# Fitting an antibody to a haloacid dehalogenase-like hydrolase

A protein surface that mixes charges, amides and nonpolar rings makes competing demands on a binder. Covering the rings is favorable, but it can also strip water from neighboring polar groups, which then need new partners. The site considered here, on a haloacid dehalogenase-like hydrolase from Flavobacteriaceae, poses this problem: lysines and an aspartate lie beside asparagines, aromatic side chains and a proline.

The target sequence, which may be one domain of the protein, is: MKISFDFDSTLSEPEMQELALKFISKGVDVSVTTSRREKMQGLNFSNEDLFEVTDKLGINRDKVVFTNFNPKYQYLKDFDMHFDDDEVEINDINNFPIKCIGFFFEPKVNTNLEKQY

The starting binder is an antibody Fv: VH: QVQLQESGPGLVKPSETLSLTCTVSGGSLSGYIWSWIRQPPGKGLEWIGYIKVGVAANYNPSLRSRVTISVDTSKNQFSLKLSSVTAADTAVYYCARLRTGSPSDPDGKDIWGQGTMVTVSS VL: DIQMTQSPSSLSASVGDRVTITCQASQDIFDFLNWYQQKPGKAPKLLIYDANKLETGVPSRFSGSGSGTDFTFTISSLQPEDIATYYCQQWGTLPLTFGLGTKVDIK

Folding the sequences together gives this model.
């Protein structure tokens, strides 16, 4: 069984981190699939916040997939489940003929500022 | 070993509803993609639609207004209904489990039924 | 809907020949292309999925290549049991679309 989590507003949240640890404790293969770029030319951002979380959870860094803003269904052919806060991504996953089932997660602390980006 | 078998009437009158059932043996419906495909005599293949357990079916837009695909997990079956049929709907109808996994996953293999001929005629 | 152009529509070759079939998509479908074999009176059988991956139990003389819009299916050494019609099928965009098929016969 292979399961994937989005990072931003998903695995970045304690509730989803707890769920991921439960899957890992049962021997499930857990990955992160994020729309982020792995390396962004000319930007001050890094993925240190993401890797801090994946290191804490024991998710190998080679299990982090960067889609560079491409649709996630293209990267989820071999996965059974994907958790994400983005309804468009979940609808794509569920509409395309891949075995992966998308599960929508809505963070409990919801600010309009976060969604504007 | 997973096997798929189509069943239903071989002859349907114009304007009526074509109804087919696919019985799945030797495996679960959950975790897979179940599809209907048709092939008019001497012609190519046409995708009708597919369904995953727990998710709404996805249909070919050319047929969407007339087609329903559903799952009955208690009978381990999925079905096709195509309403308002015409002679153009005469075809061999296949049910299938679509390939969805890695090469090392034996449960990810593509599996088709043998097909059933449906003729639309008065 | 995407247009899939499959070539040739038919071919004849000798046992042992290399056979090549092409499929061209009207827009980018990445690697989301499958190849099916269909013998008369039988259901299609998946040979190649995701452009270049061999399905379980399929002989290694079958192969696929390509990405984006241009795809190739190859039988490295044609066998008598390979007489069939071959279809490409895309799933990079909805609805799913099949090519018109290539009928392969032996001389």
């Amino acid at each position: 069984m292979k399961i994937s989590f989005d990072f931003d507003s998903t695995l970045s949240e304690p509730e989803m981190q707890e769920l991921a640890l439960k899957f890992i404790s049962k021997g499930v293969d857990v990955s992160v699939t994020t729309s982020r770029r792995e390396k962004m030319q000319g930007l001050n951002f890094s993925n240190e916040d993401l890797f801090e979380v994946t290191d804490k959870l024991g998710i190998n860094r080679d299990k982090v997939v960067f889609t560079n803003f491409n649709p996630k269904y293209q990267y989820l052919k071999d996965f059974d489940m994907h958790f994400d806060d983005d309804e468009v991504e979940i609808n794509d996953i569920n509409n395309f003929p891949i075995k992966c089932i998308g599960f929508f997660f809505e963070p409990k602390v919801n600010t309009n500022l976060e969604k504007q980006y | 070993q997973v096997q798929l078998q189509e069943s239903g009437p071989g002859l349907v009158k114009p304007s009526e509803t074509l109804s087919l059932t696919c019985t799945v043996s030797g495996g679960s419906l959950s975790g897979y993609i179940w599809s209907w495909i048709r092939q008019p005599p001497g012609k190519g293949l046409e995708w009708i639609g597919y369904i995953k357990v727990g998710v709404a079916a996805n249909y070919n837009p050319s047929l969407r207004s007339r087609v329903t695909i559903s799952v009955d997990t208690s009978k381990n079956q999925f079905s096709l209904k195509l309403s308002s049929v015409t002679a153009a709907d005469t075809a061999v109808y296949y049910c299938a489990r679509l390939r969805t996994g890695s090469p090392s996953d034996p449960d990810g293999k593509d599996i088709w039924g043998q097909g059933t001929m449906v003729t639309v005629s008065s | 809907d995407i247009q899939m152009t499959q070539s040739p529509s038919s071919l004849s070759a000798s046992v042992g020949d290399r056979v090549t079939i092409t499929c061209q998509a009207s827009q980018d479908i990445f690697d989301f292309l499958n190849w099916y074999q269909q013998k008369p009176g039988k259901a299609p059988k998946l040979l190649i999925y995701d452009a270049n991956k061999l399905e379980t139990g399929v002989p290694s003389r079958f192969s696929g290549s390509g990405s984006g819009t241009d795809f190739t299916f190859t039988i490295s050494s044609l066998q008598p049991e390979d007489i069939a019609t071959y279809y490409c099928q895309q799933w990079g965009t909805l609805p799913l679309t099949f090519g018109l098929g290539t009928k392969v016969d032996i001389k």

All structures and outcomes here are computed, so each judgment about binding comes from a modelled interface and none from a measurement. Binder residues carry the prefix H: for the heavy chain or L: for the light chain, while target residues have no prefix. Numbering runs sequentially along each chain and follows no antibody scheme.

In the starting model, the heavy chain lies mainly along the target stretch from I93 to I101. The light chain meets Y73, Q74 and K77 and also reaches the loop around P97. Each round mutates the current lead, the best design so far, and is judged against it.

## Round 1: H:A57T

H:A57 sits in CDR-H2 and has no lasting contact with the target. With threonine in its place, the design is a better predicted binder and becomes the current lead.

The threonine does not engage the target either, but contacts change elsewhere. H:A56 now rests against N95, and F96 trades its contacts with H:Y50 and L:L94 for ones with L:F32 and L:W91. The branched side chain may act indirectly, by adjusting how the loop sits.

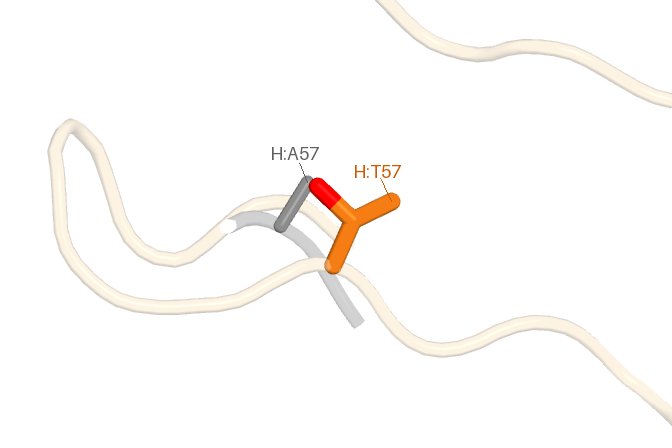
H:A57T is shown with the old side chain in gray and the new one in orange; target residues, blue in close-ups, are too distant to appear here. Here and below, any dashes link polar atoms that lie close in one sampled model; the text counts only contacts that most of the models share.

## Round 2: H:T100V

In CDR-H3, H:T100 lies against K99, and valine replaces its hydroxyl with a methyl group. Predicted binding is essentially unchanged, so the lead keeps threonine.

Valine maintains the contact with K99, while L:W91 loses its contact with P97. The two side chains have similar shapes, and the hydroxyl seems to contribute little.

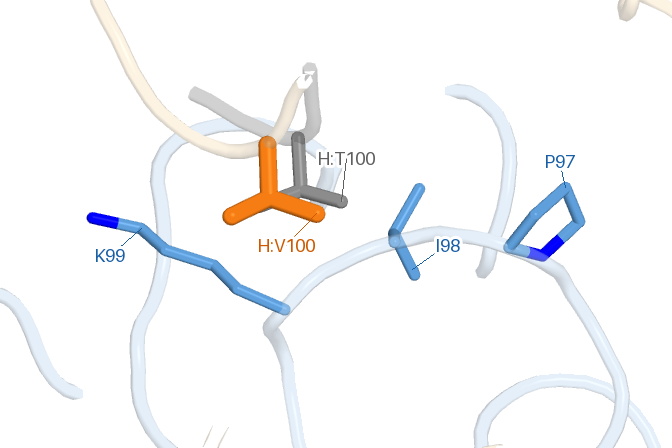
H:T100V is shown beside target residues P97, I98 and K99.

## Round 3: H:D110A

This mutation removes a negative charge near the end of CDR-H3, where H:D110 makes no consistent contact with the target. The result is a better predicted binder, and alanine is carried forward.

The alanine also stays out of the interface, and the contacts do not explain the gain. An effect on the loop's conformation is one possibility.

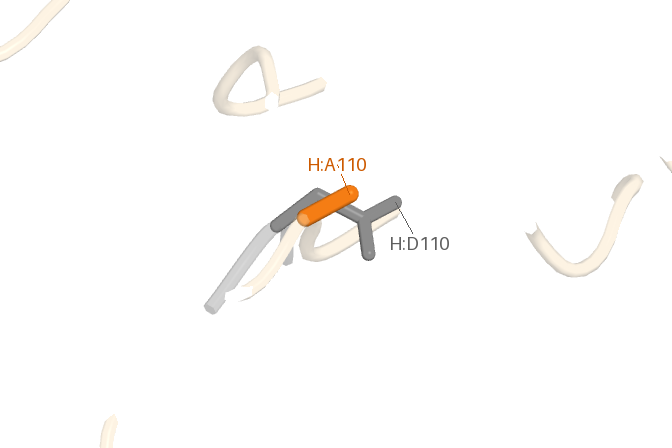
H:D110A is shown with no target residue near enough to draw.

## Round 4: L:D50L and L:G92S

L:D50 in CDR-L2 presses against K77 and forms a salt bridge with it, while the backbone of L:G92 in CDR-L3 hydrogen-bonds to Y73. Mutating them to leucine and serine gives a poorer predicted binder, and neither change is kept.

Leucine still touches K77 but cannot pair with its charge. Serine only grazes Y73 and F96, and the backbone hydrogen bond is gone. Either loss could account for the decline, and this round cannot separate them.

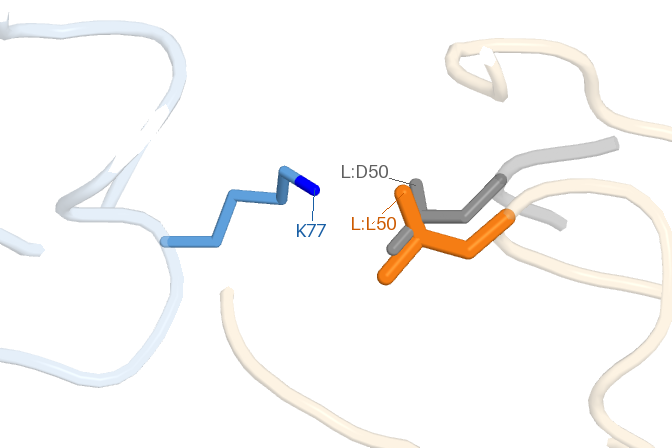
L:D50L is shown next to target residue K77.

## Round 5: H:S102T

H:S102 in CDR-H3 uses its backbone to hydrogen-bond to D78. Threonine, which adds a methyl group, makes neither a better nor a poorer predicted binder, and the lead stands.

The new residue leans on D78 without that backbone bond, and a hydrogen bond from H:N58 to N95 also disappears. The added packing may roughly offset the polar losses.

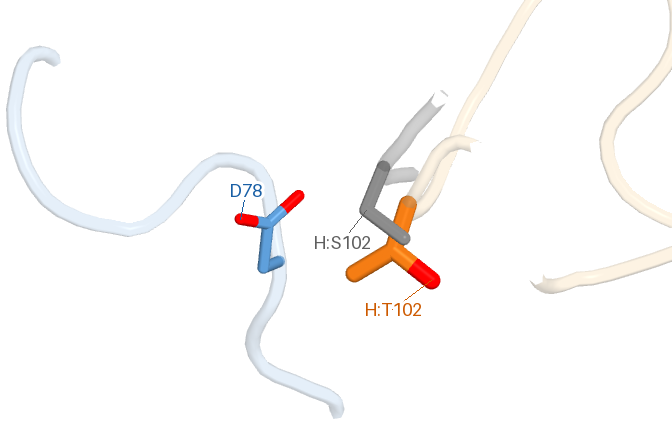
H:S102T is shown with target residue D78.

## Round 6: H:P103S and L:P95S

Two prolines, H:P103 in CDR-H3 and L:P95 in CDR-L3, become serines. Neither proline is in regular contact with the target. The double mutant is a better predicted binder and takes over as the lead.

The serines form no steady contacts of their own. However, the neighboring L:L94 settles against N95 and F96, as L:F32 and L:W91 release F96 and H:N58 loses a hydrogen bond to N95. Proline restricts the backbone, so its removal may let one or both loops fit differently. The gain cannot be assigned to either mutation alone.

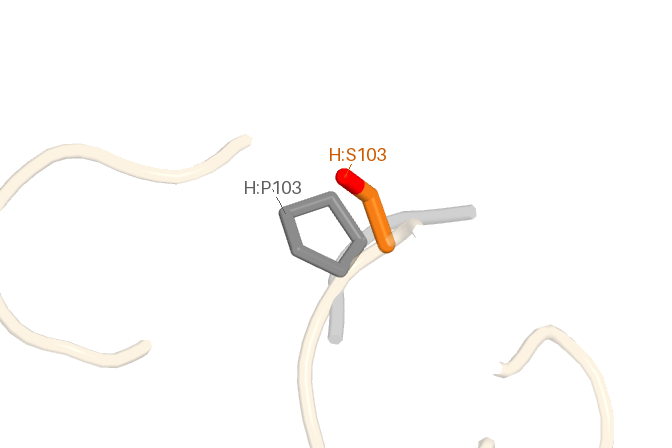
H:P103S is shown with no target residue in drawing range.

## Round 7: H:S102T

The serine-to-threonine mutation returns, now with serine at the adjacent position H:103. In this lead, H:S102 hydrogen-bonds to D78 through both its backbone and its side chain. The mutant is a comparable predicted binder and is not adopted.

Threonine preserves those bonds and adds packing against K77 and D78. In both backgrounds, then, the extra methyl group appears to be tolerated without bringing a net benefit.

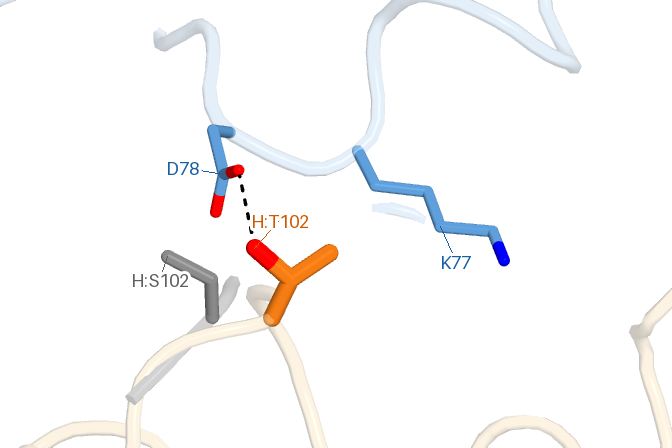
H:S102T is shown with target residues K77 and D78.

## Round 8: H:L98W and H:T100I

Within CDR-H3, H:L98 only brushes P97, and H:T100 rests on K99. Tryptophan and isoleucine at these positions yield a better predicted binder, and both enter the lead.

H:W98 packs against P97 and hydrogen-bonds to its backbone, while H:I100 retains the contact with K99. A bond from H:N58 to the backbone of N95 is lost. Tryptophan suits a proline partner because it offers a broad face for the ring and an NH for the carbonyl, and isoleucine can cover the nonpolar stem of a lysine. The new contacts make tryptophan a plausible contributor, but neither mutation is tested alone, so the credit belongs to the pair.

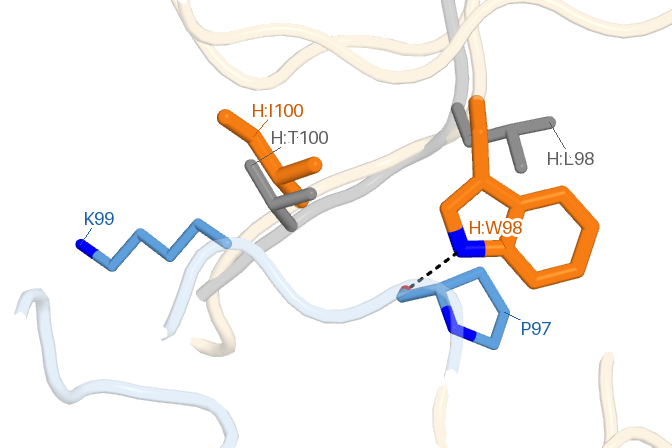
H:L98W and H:T100I are shown with target residues P97 and K99.

## Round 9: H:G101Y and L:D31Y

H:G101 in CDR-H3 lies at the edge of contact with K77 and D78, and L:D31 in CDR-L1 forms a salt bridge with K77. With tyrosine at both positions, the design is a far poorer predicted binder and is set aside.

The antibody adopts a different pose. H:Y101 meets I90 and N91 and hydrogen-bonds to N94, while L:Y31 lands on E15 and M16. A bulky ring may not fit where glycine was, the lost charge may loosen the hold on K77, or both effects may operate.

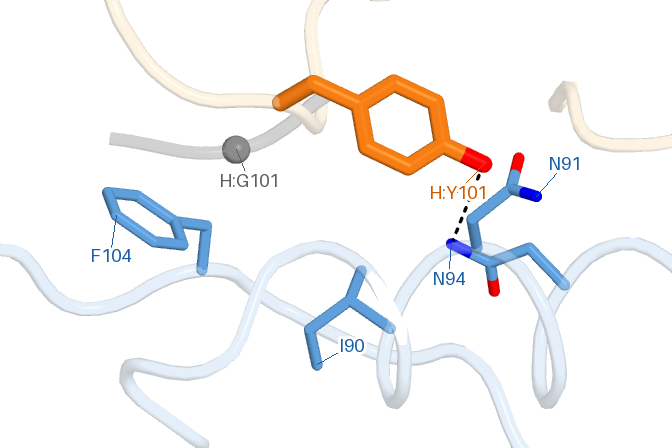
H:G101Y is shown with target residues I90, N91, N94 and F104, with the old binder laid onto the new pose.

## Round 10: H:K52Y

From CDR-H2, H:K52 hydrogen-bonds to the backbone of I93, F96, I98 and C100. Exchanging it for tyrosine produces a poorer predicted binder, so lysine stays.

Tyrosine bonds to the backbone of K99 instead and lies against K99 and I101. H:N58 gains a bond to the backbone of N95, while H:A56 loses touch with that residue. Lysine's compact, charged tip can serve a cluster of carbonyl oxygens where a helix gives way to a loop, a role that a phenolic hydroxyl probably cannot fill.

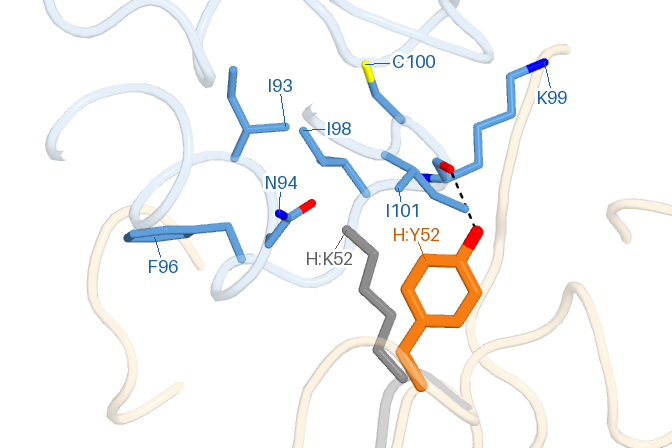
H:K52Y is shown among target residues I93, N94, F96, I98, K99, C100 and I101.

## Round 11: L:W91Y

L:W91 in CDR-L3 spans K77, P97 and I98. The smaller tyrosine leaves predicted binding about where it was, and the lead retains tryptophan.

Of those partners, tyrosine keeps only P97. An aromatic ring against the proline may be sufficient here, with the wider reach of tryptophan adding little.

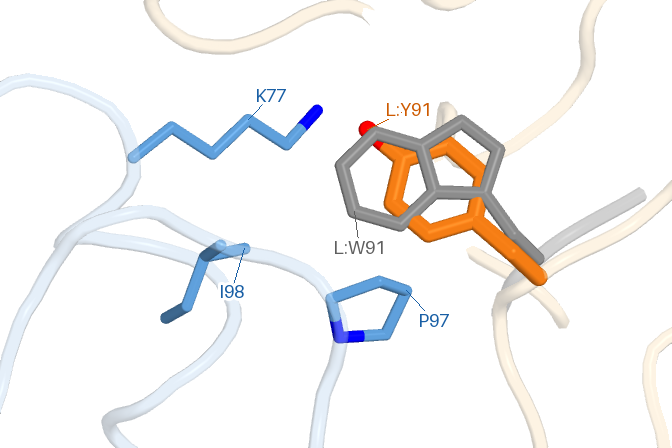
L:W91Y is shown with target residues K77, P97 and I98.

## Round 12: L:F30V

The ring of L:F30 in CDR-L1 rests against Q74 on a target helix. The valine mutant is a similar predicted binder and does not replace the lead.

Valine scarcely reaches Q74. This suggests that the contact between the ring and the polar glutamine is a minor part of the interface.

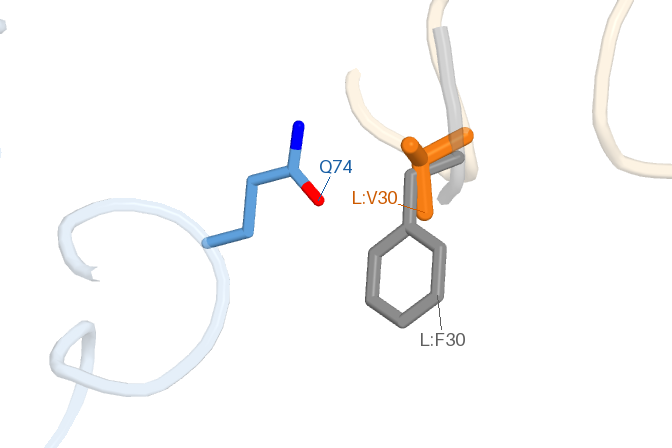
L:F30V is shown beside target residue Q74.

## Round 13: L:D50S

L:D50, which lies against K77 and pairs with its charge, is now mutated on its own. Serine makes the design a poorer predicted binder, and aspartate is retained.

The serine has no stable contact with the target, the pose shifts, and H:S102 loses its backbone hydrogen bond to D78. Both this serine and the leucine of round 4 lack a negative charge, which suggests that the salt bridge helps position the antibody.

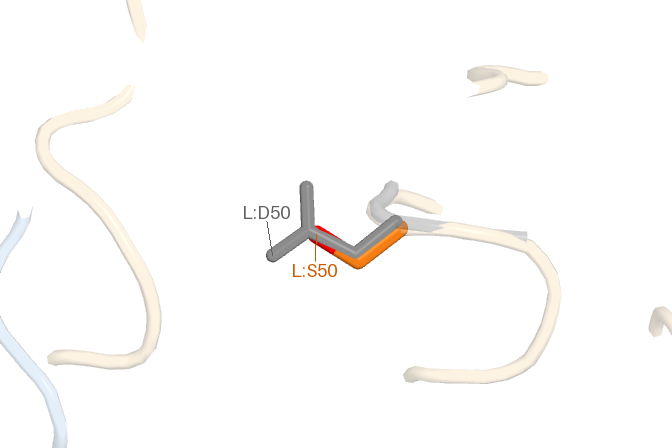
L:D50S is shown with the old binder laid onto the new pose and no target residue close enough to draw.

## Round 14: L:F32I and L:G92L

L:F32 in CDR-L1 covers Y73, Q74 and K77, and the backbone of L:G92 hydrogen-bonds to Y73. Introducing isoleucine and leucine results in a poorer predicted binder, leaving the lead unchanged.

L:I32 contacts F96 in place of the former partners, and L:L92 only skims Y73 and F96, without the hydrogen bond. L:L94 leaves N95 and F96, while H:N58 gains bonds to N95 and L:W91 reaches F96. Both replacements tried for L:G92 lose the bond to Y73, hinting that a side chain fits badly there. Each comes with a second mutation, however, and here the missing aromatic ring could matter as much.

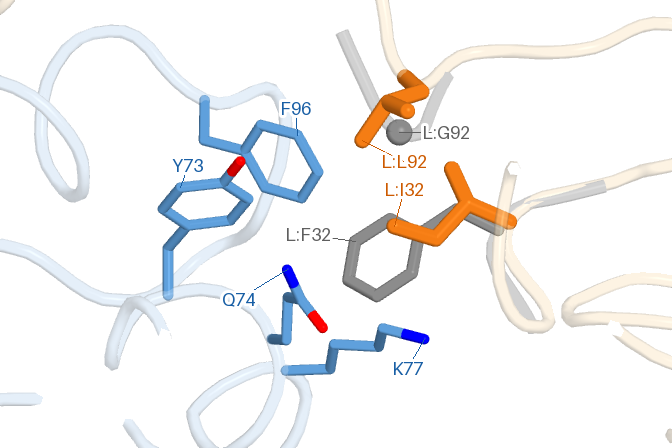
L:F32I and L:G92L are shown with target residues Y73, Q74, K77 and F96.

## Round 15: H:Y50W and H:N58S

In CDR-H2, H:Y50 hydrogen-bonds to the backbone of N95 and sits against P97, while H:N58 makes only glancing contact with N95. The variant with tryptophan and serine is a poorer predicted binder and is not kept.

H:W50 spreads over N95, F96 and P97 but lacks the hydrogen bond, and H:S58 has no persistent contact. Broader packing may fail to make up for a well-placed tyrosine hydroxyl, although an effect of the serine cannot be excluded.

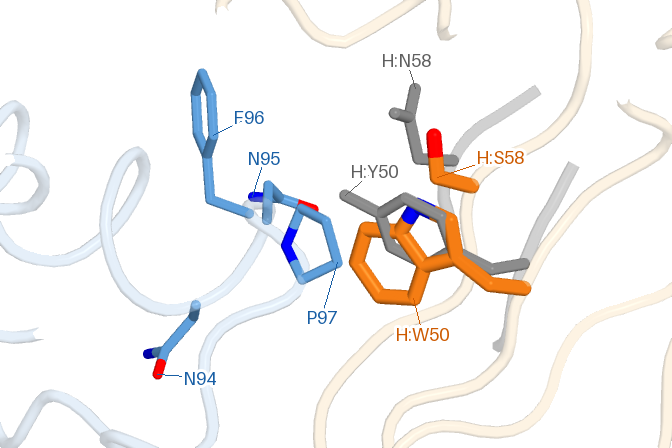
H:Y50W and H:N58S are shown with target residues N94, N95, F96 and P97.

## The resulting design

The best design overall is the lead from round 8: VH: QVQLQESGPGLVKPSETLSLTCTVSGGSLSGYIWSWIRQPPGKGLEWIGYIKVGVATNYNPSLRSRVTISVDTSKNQFSLKLSSVTAADTAVYYCARWRIGSSSDPDGKAIWGQGTMVTVSS VL: DIQMTQSPSSLSASVGDRVTITCQASQDIFDFLNWYQQKPGKAPKLLIYDANKLETGVPSRFSGSGSGTDFTFTISSLQPEDIATYYCQQWGTLSLTFGLGTKVDIK

It carries H:A57T, H:L98W, H:T100I, H:P103S, H:D110A and L:P95S. It is a far better predicted binder than the starting antibody, and its interface is modelled with confidence.

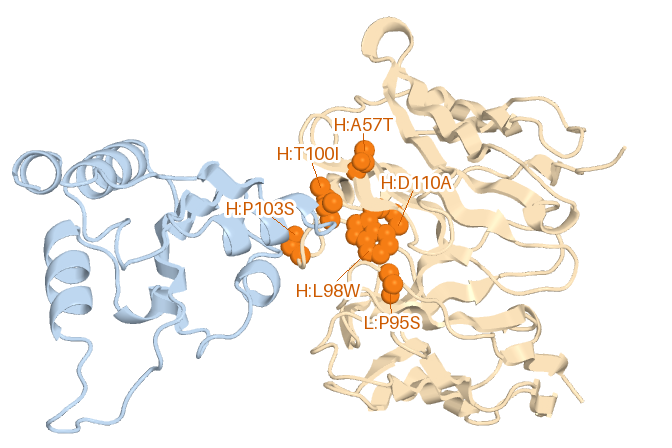
The final complex is shown with the target in pale blue, the binder in pale orange and the side chains that differ from the start as orange spheres.

## What this target wants from a binder

The predictions favor specific polar partners. Lysine at H:52 suits the backbone carbonyls of I93, F96, I98 and C100, and aspartate at L:50 suits K77. Single mutations support both assignments. L:D31 also pairs with K77, H:Y50 offers a hydrogen bond to the backbone of N95, and either serine or threonine at H:102 can serve D78.

Around these bonds, the models favor aromatic and aliphatic packing. H:Y50, H:W98, H:I33 and L:W91 surround P97, with tyrosine an acceptable alternative at L:91. H:I100 lies along K99, and L:F32 covers Y73, Q74 and K77, whereas the ring at L:30 appears dispensable. Positions outside direct contact also deserve attention, since H:A57T, H:D110A and the paired proline replacements all improve predicted binding.

The predictions argue against removing the charge at L:50 or trading the lysine at H:52 for an aromatic ring. With less certainty, because the mutations come in pairs, they also discourage enlarging the glycines at H:101 and L:92 and replacing L:D31, L:F32 or H:Y50. On this surface, added bulk seems most useful when it leaves the central salt bridges and backbone hydrogen bonds in place.